A binder for this site on the cupin type-2 domain-containing protein of a Cyclobacteriaceae bacterium has to cover a chemically mixed surface. Nonpolar side chains lie among lysines, arginines and acids, on both strands and loops, so the binder must bury hydrocarbon without stranding charge. All structures and outcomes here come from computation, and none has been checked by experiment.

Target sequence: MAIRLITDVKSSDLNIKKIFKSDSCETLLFKLKKGEEIPNHVTQKKALLIMHKGKVVFHINTTDIELISGNTYEIPKDEVHNVKARADAIFFIVR

Starting design, a helical minibinder of 91 residues: SLEALFRLFAEGGFTDEVREEIRRIAADREIRRSPGFALFLVDFAERQPRGFAEVVPDLPSDLLEAFVEDLGEEQDPDAARIVREELARRQ

Predicted starting complex, target first:
């Protein structure tokens, strides 16, 4: 089923939805409540984070990066990082 | 811990240690519904679908139902089928 507006996408109980997949890439939609986080992990492929709404702090190496609506950030593979929502947040991961 | 699960899986793939850690996290009603564990399961199903199929019977029904709904049959039909078959067996 095609979704026309990202604000109409509901993440029921897991706060994640795979909204697009092809042979070569996929897009995940994340909806985090303020205070929720994705703990330290690595990505197996380089990924693009696209902030749609809210505020998150992206931590990589020794750096904290505040991301708000309209910001993008390229996540290198094999680098440990985490994401913490400072406000209710909606963002995409393309990989 | 969930950080440990990510690390163990990245280092060694689907091992007995990873399976046991998945079981432990899935038993915790708060952590199993976290966005981090959801991300782990999406990655696991994609990278090691046979291992994912082996673990699915170990997971609680509420988590499996949420996974199918959020993963979407159109986007990942093989993972969705594995989960739906297990849910059907539990009926």

Each variant is built on the running best and compared with it. Edits always name binder positions. Because they arrive in groups, no outcome can be assigned to a single edit.

The first variant is Gly36Ala + Val42Leu + Ala66Glu. Gly36 and Val42, in helix 3, only graze the target, while Ala66, in helix 5, rests on target Asp13 and Leu14. Predicted binding decreases. Ala36 settles against target Ile38 and Pro39, but Glu66 brings a negative charge next to target Asp13, and binder Glu46 loses its salt bridge to target Lys21. The poorer charge match may outweigh the added packing.

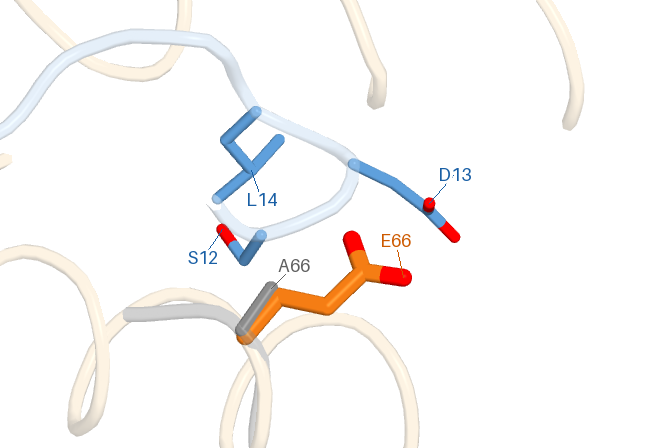
Ala66Glu beside target Ser12, Asp13 and Leu14, with the old side chain gray, the new one orange and target residues blue. The close-ups each come from a single predicted structure, whose polar contacts are dashed; the text follows the consensus of the predictions, so the two can differ.

In Phe6Ser + Arg33Asn + Glu74Tyr, Phe6 of helix 1 starts against target His41, loop residue Arg33 pairs with target Asp13, and Glu74 has no stable partner. The edits probably leave the binder holding less tightly, as modelled. Tyr74 lies along target Lys18 to Lys21 and Ser6 hydrogen-bonds to the backbone of target Val42, but the pose shifts. Helix 3 loses packing on target Ile16, Phe30 and Leu32, which the new contacts apparently cannot replace.

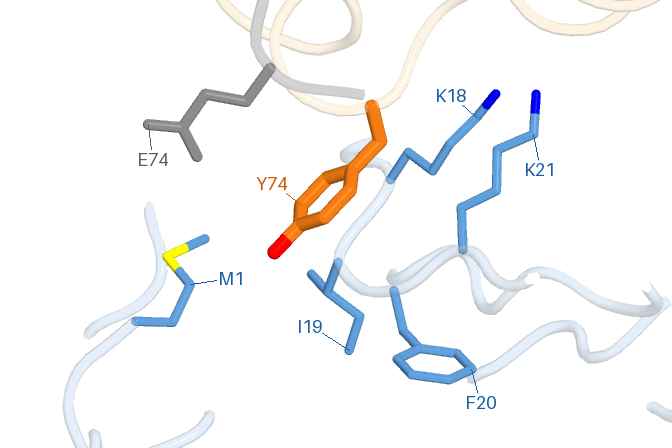
Glu74Tyr with target Met1 and Lys18 to Lys21, the old binder laid onto the new pose.

Glu46Gln + Phe67Leu + Glu69Gln + Asp76Leu replaces the acids that pair with target Lys21 (Glu46) and Lys18 (Asp76), along with marginal contacts at 67 and 69. The variant's predicted affinity falls. Gln46 hydrogen-bonds to target Lys18 and Glu26, Leu76 leans on that lysine, and Leu67 meets target Leu14. Neutral groups are likely poorer partners for the lysines than carboxylates.

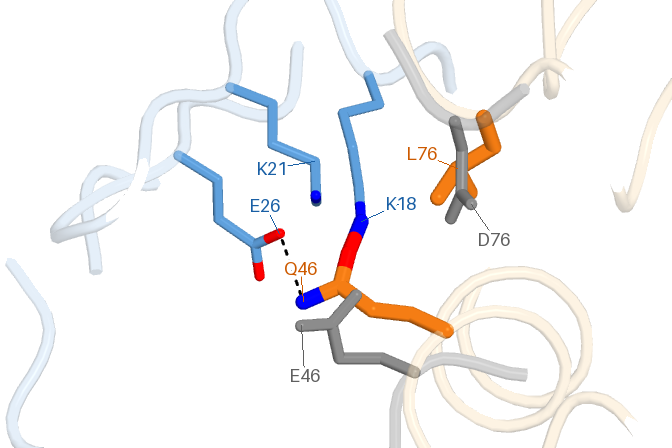
Glu46Gln and Asp76Leu with target Lys18, Lys21 and Glu26.

Glu46Asp + Ala66Leu + Phe67Thr shortens the acid facing target Lys21, enlarges the alanine on target Asp13 and Leu14, and removes a ring that brushes target Leu14. This is predicted to be a better binder, and all three edits are carried forward. Asp46 pairs with both target Lys18 and Lys21, although it remains near target Glu26. Leu66 and Thr67 make little or no contact and packing on target Leu14 recedes, so the better-placed carboxylate is the most plausible source of the gain.

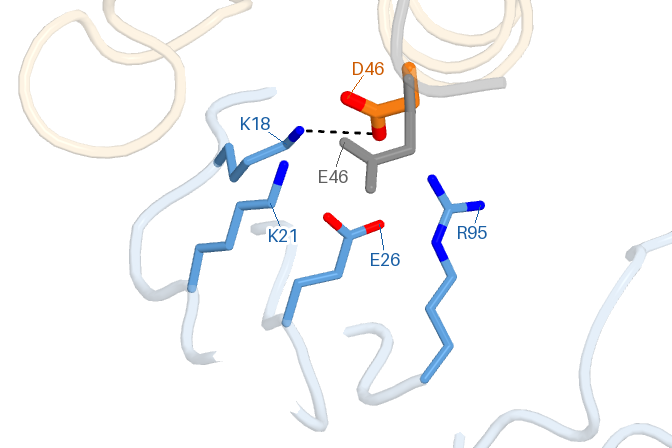
Glu46Asp with target Lys18, Lys21, Glu26 and Arg95.

Phe6Lys + Leu39Ala + Arg47Pro + Asp70Glu alters residues that touch target Pro39 and His41 (Phe6), Phe30 and His41 (Leu39), Gln44 (Arg47) and the Lys18 backbone (Asp70). The computed effect is strongly unfavorable. No reliable pose emerges, so new contacts cannot be read. Lost nonpolar packing and a proline in helix 3 are both possible causes.

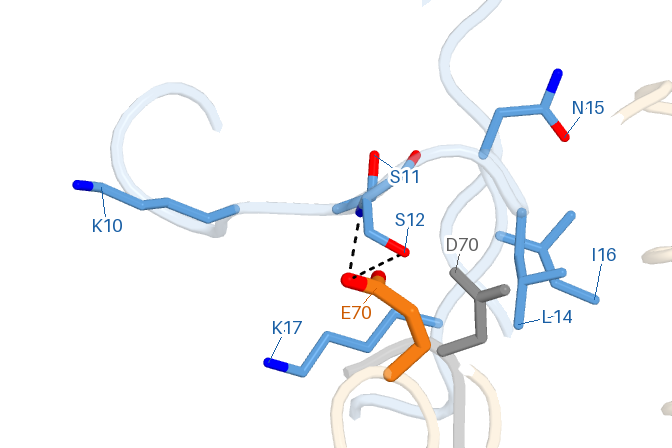
Asp70Glu with target Lys10 to Ser12 and Leu14 to Lys17.

Phe6Thr + Pro35Asn + Asp43Thr + Leu71Glu again replaces the ring on target His41. Pro35 sits among target Asn15, Leu32, Glu36 and Ile38, Asp43 pairs with target Arg95, and Leu71 grazes target Lys18. Predicted binding drops sharply. Thr6, Asn35 and Thr43 all find hydrogen bonds, but position 35 leaves target Leu32 and binder Ala38 leaves target Ile16. Polar contacts seem a poor exchange for this packing.

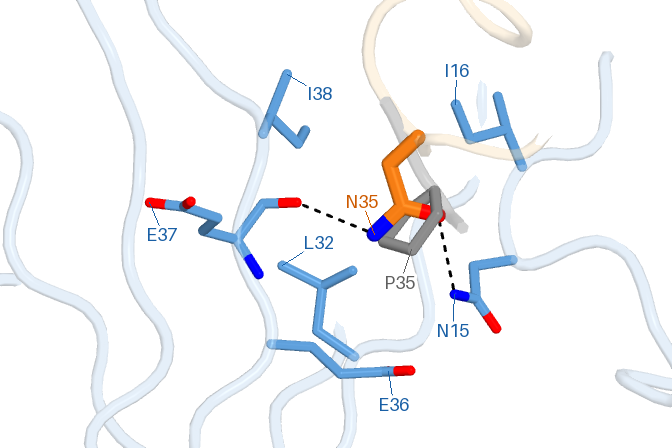
Pro35Asn with target Asn15, Ile16, Leu32 and Glu36 to Ile38.

Leu2Met + Glu3Leu + Pro35Tyr changes the helix 1 residues on target Pro39 and Asn40, and the proline beside target Leu32. The binder is expected to hold far less tightly. Met2 and Leu3 no longer rest on target Pro39, but Tyr35 packs widely and hydrogen-bonds to target Glu36 and the backbone of target Leu14 and Lys31. The contacts do not readily explain so large a loss, though proline may suit the start of helix 3.

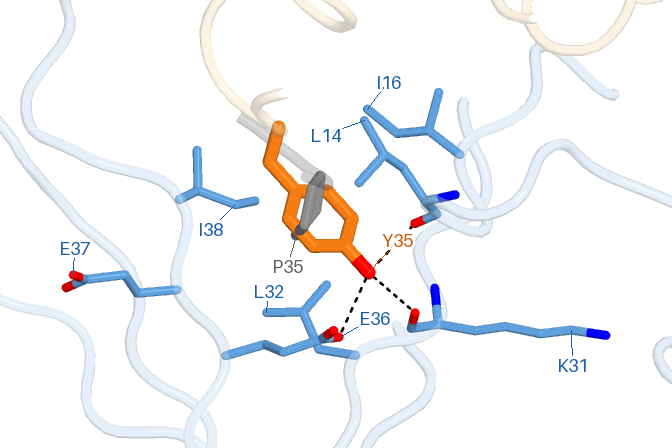
Pro35Tyr with target Leu14, Ile16, Lys31, Leu32 and Glu36 to Ile38.

Asp43Arg + Glu69Arg + Leu71Ile + Gln75Val reverses the charge paired with target Arg95 and that of the lightly engaged Glu69. Leu71 grazes target Lys18, and loop residue Gln75 lies on target Lys18 to Phe20 while hydrogen-bonding to that strand's backbone. Predicted affinity rises, and this variant becomes the running best with all four edits. Arg43 pairs with target Glu26 and packs on target Arg95 despite their like charges. Arg69 pairs with target Asp13 and hydrogen-bonds to target Ser11. Val75 keeps the packing without the hydrogen bonds, and Ile71 stays peripheral. The gain probably reflects new partners for the target's acids.

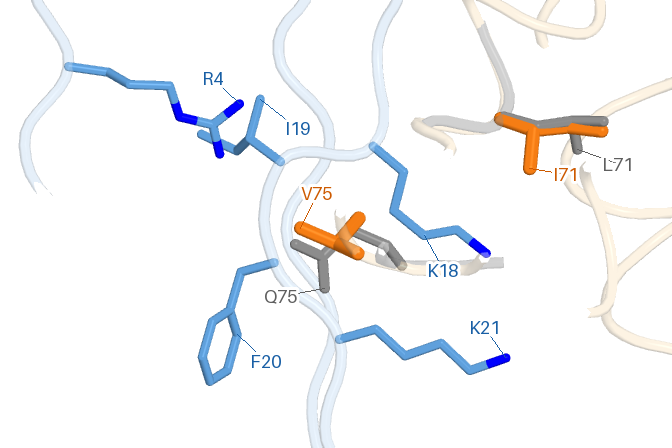
Gln75Val and Leu71Ile with target Arg4 and Lys18 to Lys21.

Leu2Phe + Arg47Tyr + Arg69Tyr puts aromatic rings where the binder touches target Pro39, Gln44, and Ser11 and Asp13, respectively. The prediction is a much worse binder. Phe2 stays on target Pro39 and Tyr47 hydrogen-bonds to target Arg95, but Tyr69 offers only a backbone hydrogen bond to target Lys17. Giving up the salt bridge to target Asp13 is a likely cost.

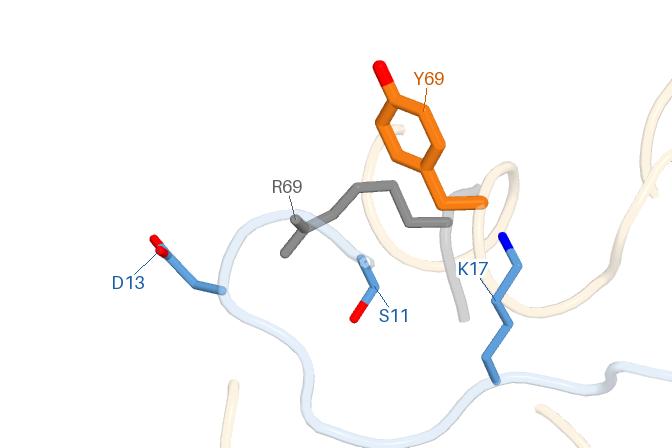
Arg69Tyr with target Ser11, Asp13 and Lys17.

In Glu3Arg + Phe6Tyr + Leu66Tyr + Asp70Glu, the outgoing residues touch target Pro39 and Asn40 (Glu3), His41 (Phe6), Asp13 (Leu66, faintly) and the Lys18 backbone (Asp70). The modelled effect is very unfavorable. The binder has no dependable placement, leaving the cause open, though every replacement is larger and crowding is possible.

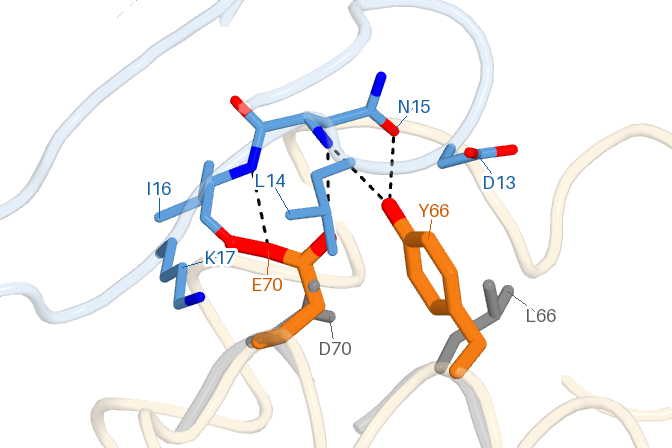
Asp70Glu and Leu66Tyr with target Asp13 to Lys17.

Ser34Thr + Val42Trp + Arg69His + Glu74Tyr changes slight contacts at 34 and 42, the arginine on target Ser11 and Asp13, and Glu74, which now pairs with target Arg4 and Lys17. Computed binding decreases greatly. Trp42 packs on target Ile16 and Lys18, while His69 and Tyr74 merely rest on target Asp13 and Arg4. Added ring surface apparently does not repay the lost salt bridges.

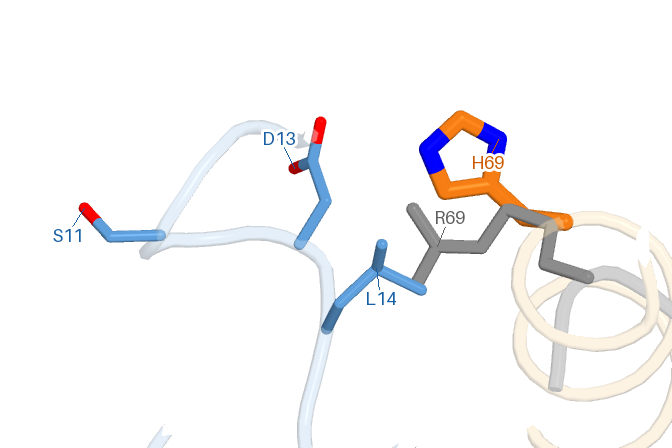
Arg69His with target Ser11, Asp13 and Leu14.

Gly36Asp + Arg43His + Leu66Tyr + Val75Arg replaces a glycine near target Glu37 to Pro39, the partner of target Glu26, a leucine near target Asp13 and the valine on target Lys18 to Phe20. Binding is expected to be much looser. Without a trustworthy pose the reason is uncertain, but Asp36 and Arg75 would each approach like charges on the target.

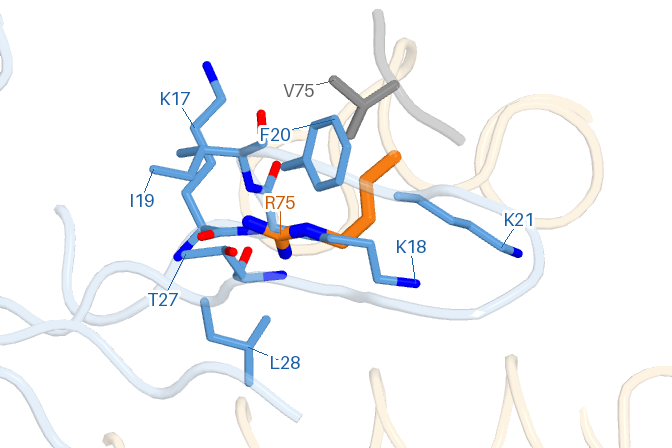
Val75Arg with target Lys17 to Lys21, Thr27 and Leu28, the variant laid onto the earlier design's pose.

Asp46Lys + Ile71Asp + Asp76Gln changes both aspartates that pair with target Lys18 and Lys21, plus the isoleucine at the edge of that patch. Predicted affinity falls steeply. The binder adopts a different pose, with Asp71 against target His59 and neither Lys46 nor Gln76 in lasting contact. This suggests that the aspartates help fix its orientation.

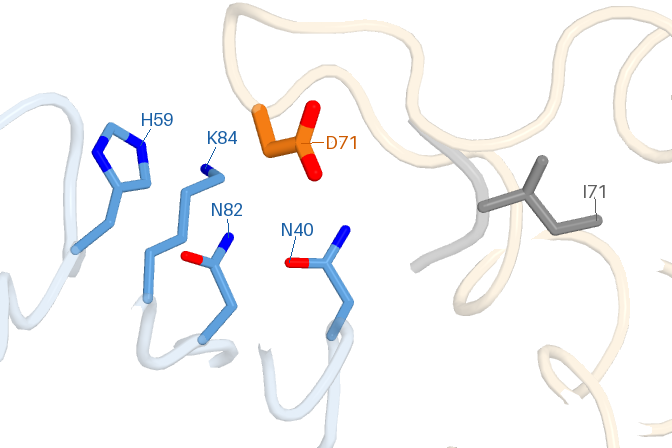
Ile71Asp with target Asn40, His59, Asn82 and Lys84, the old binder laid onto the new pose.

Phe6Leu + Arg43Leu + Arg69Tyr replaces the ring on target His41 and the arginines paired with target Glu26 and Asp13. The model indicates a far poorer binder. Leu6 still packs on target His41, but Leu43 and Tyr69 hardly reach the target. Both target acids lose their partners, which probably accounts for much of the decline.

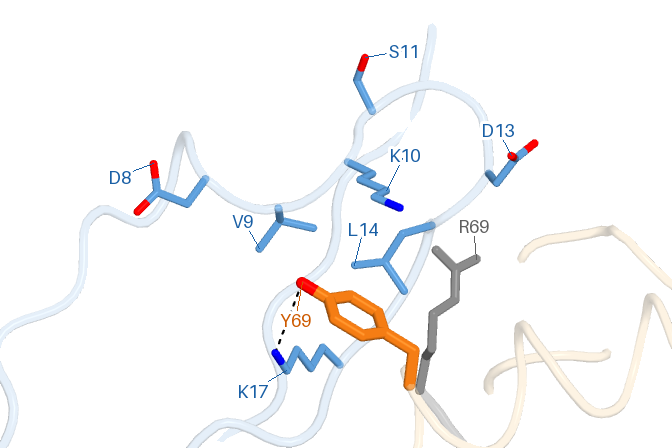
Arg69Tyr with target Asp8 to Ser11, Asp13, Leu14 and Lys17.

In Arg33Thr + Asp70Trp + Ile71Trp + Val75Gln, Arg33 and Ile71 start with only faint contacts, Asp70 shares a backbone hydrogen bond with target Lys18, and Val75 covers target Lys18 to Phe20. The predicted effect is unfavorable. Trp70 keeps the backbone bond and packs on target Ile16, Trp71 adds little, and Gln75 extends to target Lys21 as binder Asp76 loses its packing there. These changes offer no clear explanation.

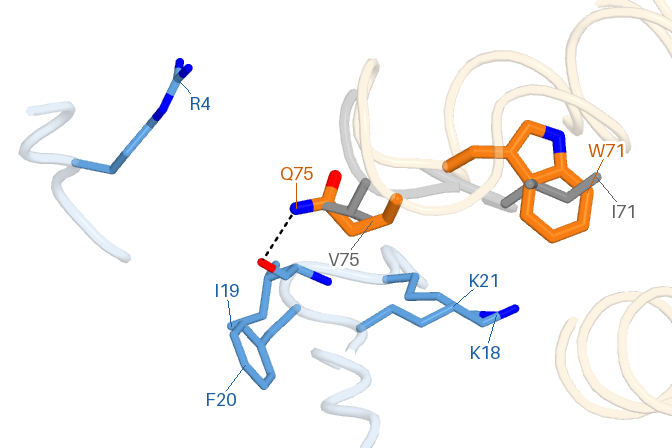
Val75Gln and Ile71Trp with target Arg4 and Lys18 to Lys21.

Leu39Val + Arg43Glu + Asp76Lys shortens the leucine spanning target Ile16, Phe30 and His41, and reverses the charges facing target Glu26 and the Lys18 and Lys21 pair. Predicted binding shows a large decrease. Val39 touches target Phe30 and Ile38 but not Ile16 or His41, and Glu43 pairs with target Arg95 in place of Glu26. Lys76 disengages, and binder Val75 leaves target Ile19 and Phe20. Repulsion from the target lysines and thinner packing probably both contribute.

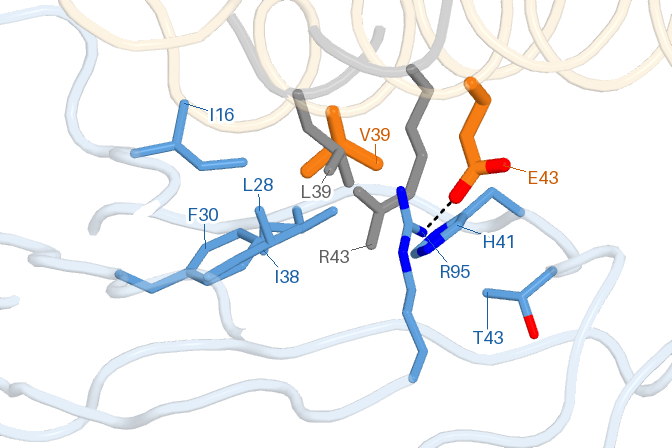
Leu39Val and Arg43Glu with target Ile16, Leu28, Phe30, Ile38, His41, Thr43 and Arg95.

Pro35Glu + Leu66His + Val75Tyr changes the proline on target Asn15, Leu32 and Glu36, the leucine near target Asp13 and the valine on target Lys18 to Phe20. The edits are predicted to leave the binder attached far more weakly. No credible pose is found, although an acid beside target Leu32 and Glu36 is a plausible mismatch.

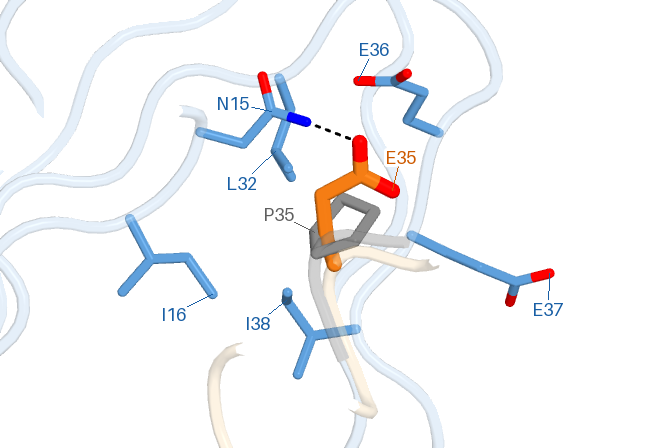
Pro35Glu with target Asn15, Ile16, Leu32 and Glu36 to Ile38.

The best design overall carries Asp43Arg + Glu46Asp + Ala66Leu + Phe67Thr + Glu69Arg + Leu71Ile + Gln75Val. Its predicted binding exceeds that of the starting design, and its interface is modelled with confidence.

Final design: SLEALFRLFAEGGFTDEVREEIRRIAADREIRRSPGFALFLVRFADRQPRGFAEVVPDLPSDLLELTVRDIGEEVDPDAARIVREELARRQ

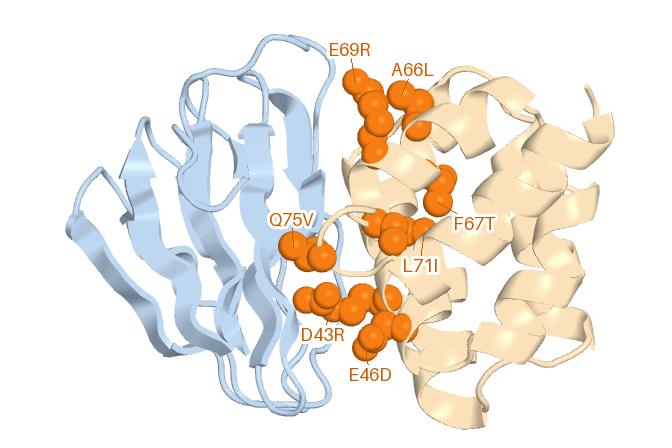
The final complex, with the target pale blue, the binder pale orange and side chains that differ from the start as orange spheres.

The predictions favor nonpolar packing combined with locally matched charges, with the caveat that no edit was tested alone. Binder Pro35, Ala38 and Leu39 cover target Leu32, Ile16 and Phe30. In helix 1, Leu2 and Glu3 rest on target Pro39 and Phe6 on target His41, while the compact Val75 lies along target Lys18 to Phe20. Acids are favored at binder positions 46 and 76, facing target Lys18 and Lys21, and at 74, facing target Arg4 and Lys17. Arginines are favored at 43 and 69, where they reach target Glu26 and Asp13.

The predictions weigh against neutralizing or reversing these charges, replacing Pro35 or Phe6, shortening Leu39, and placing an acid next to target Asp13. They also give no support to adding aromatic bulk for the sake of extra contact, since every variant that does so is predicted to bind less well.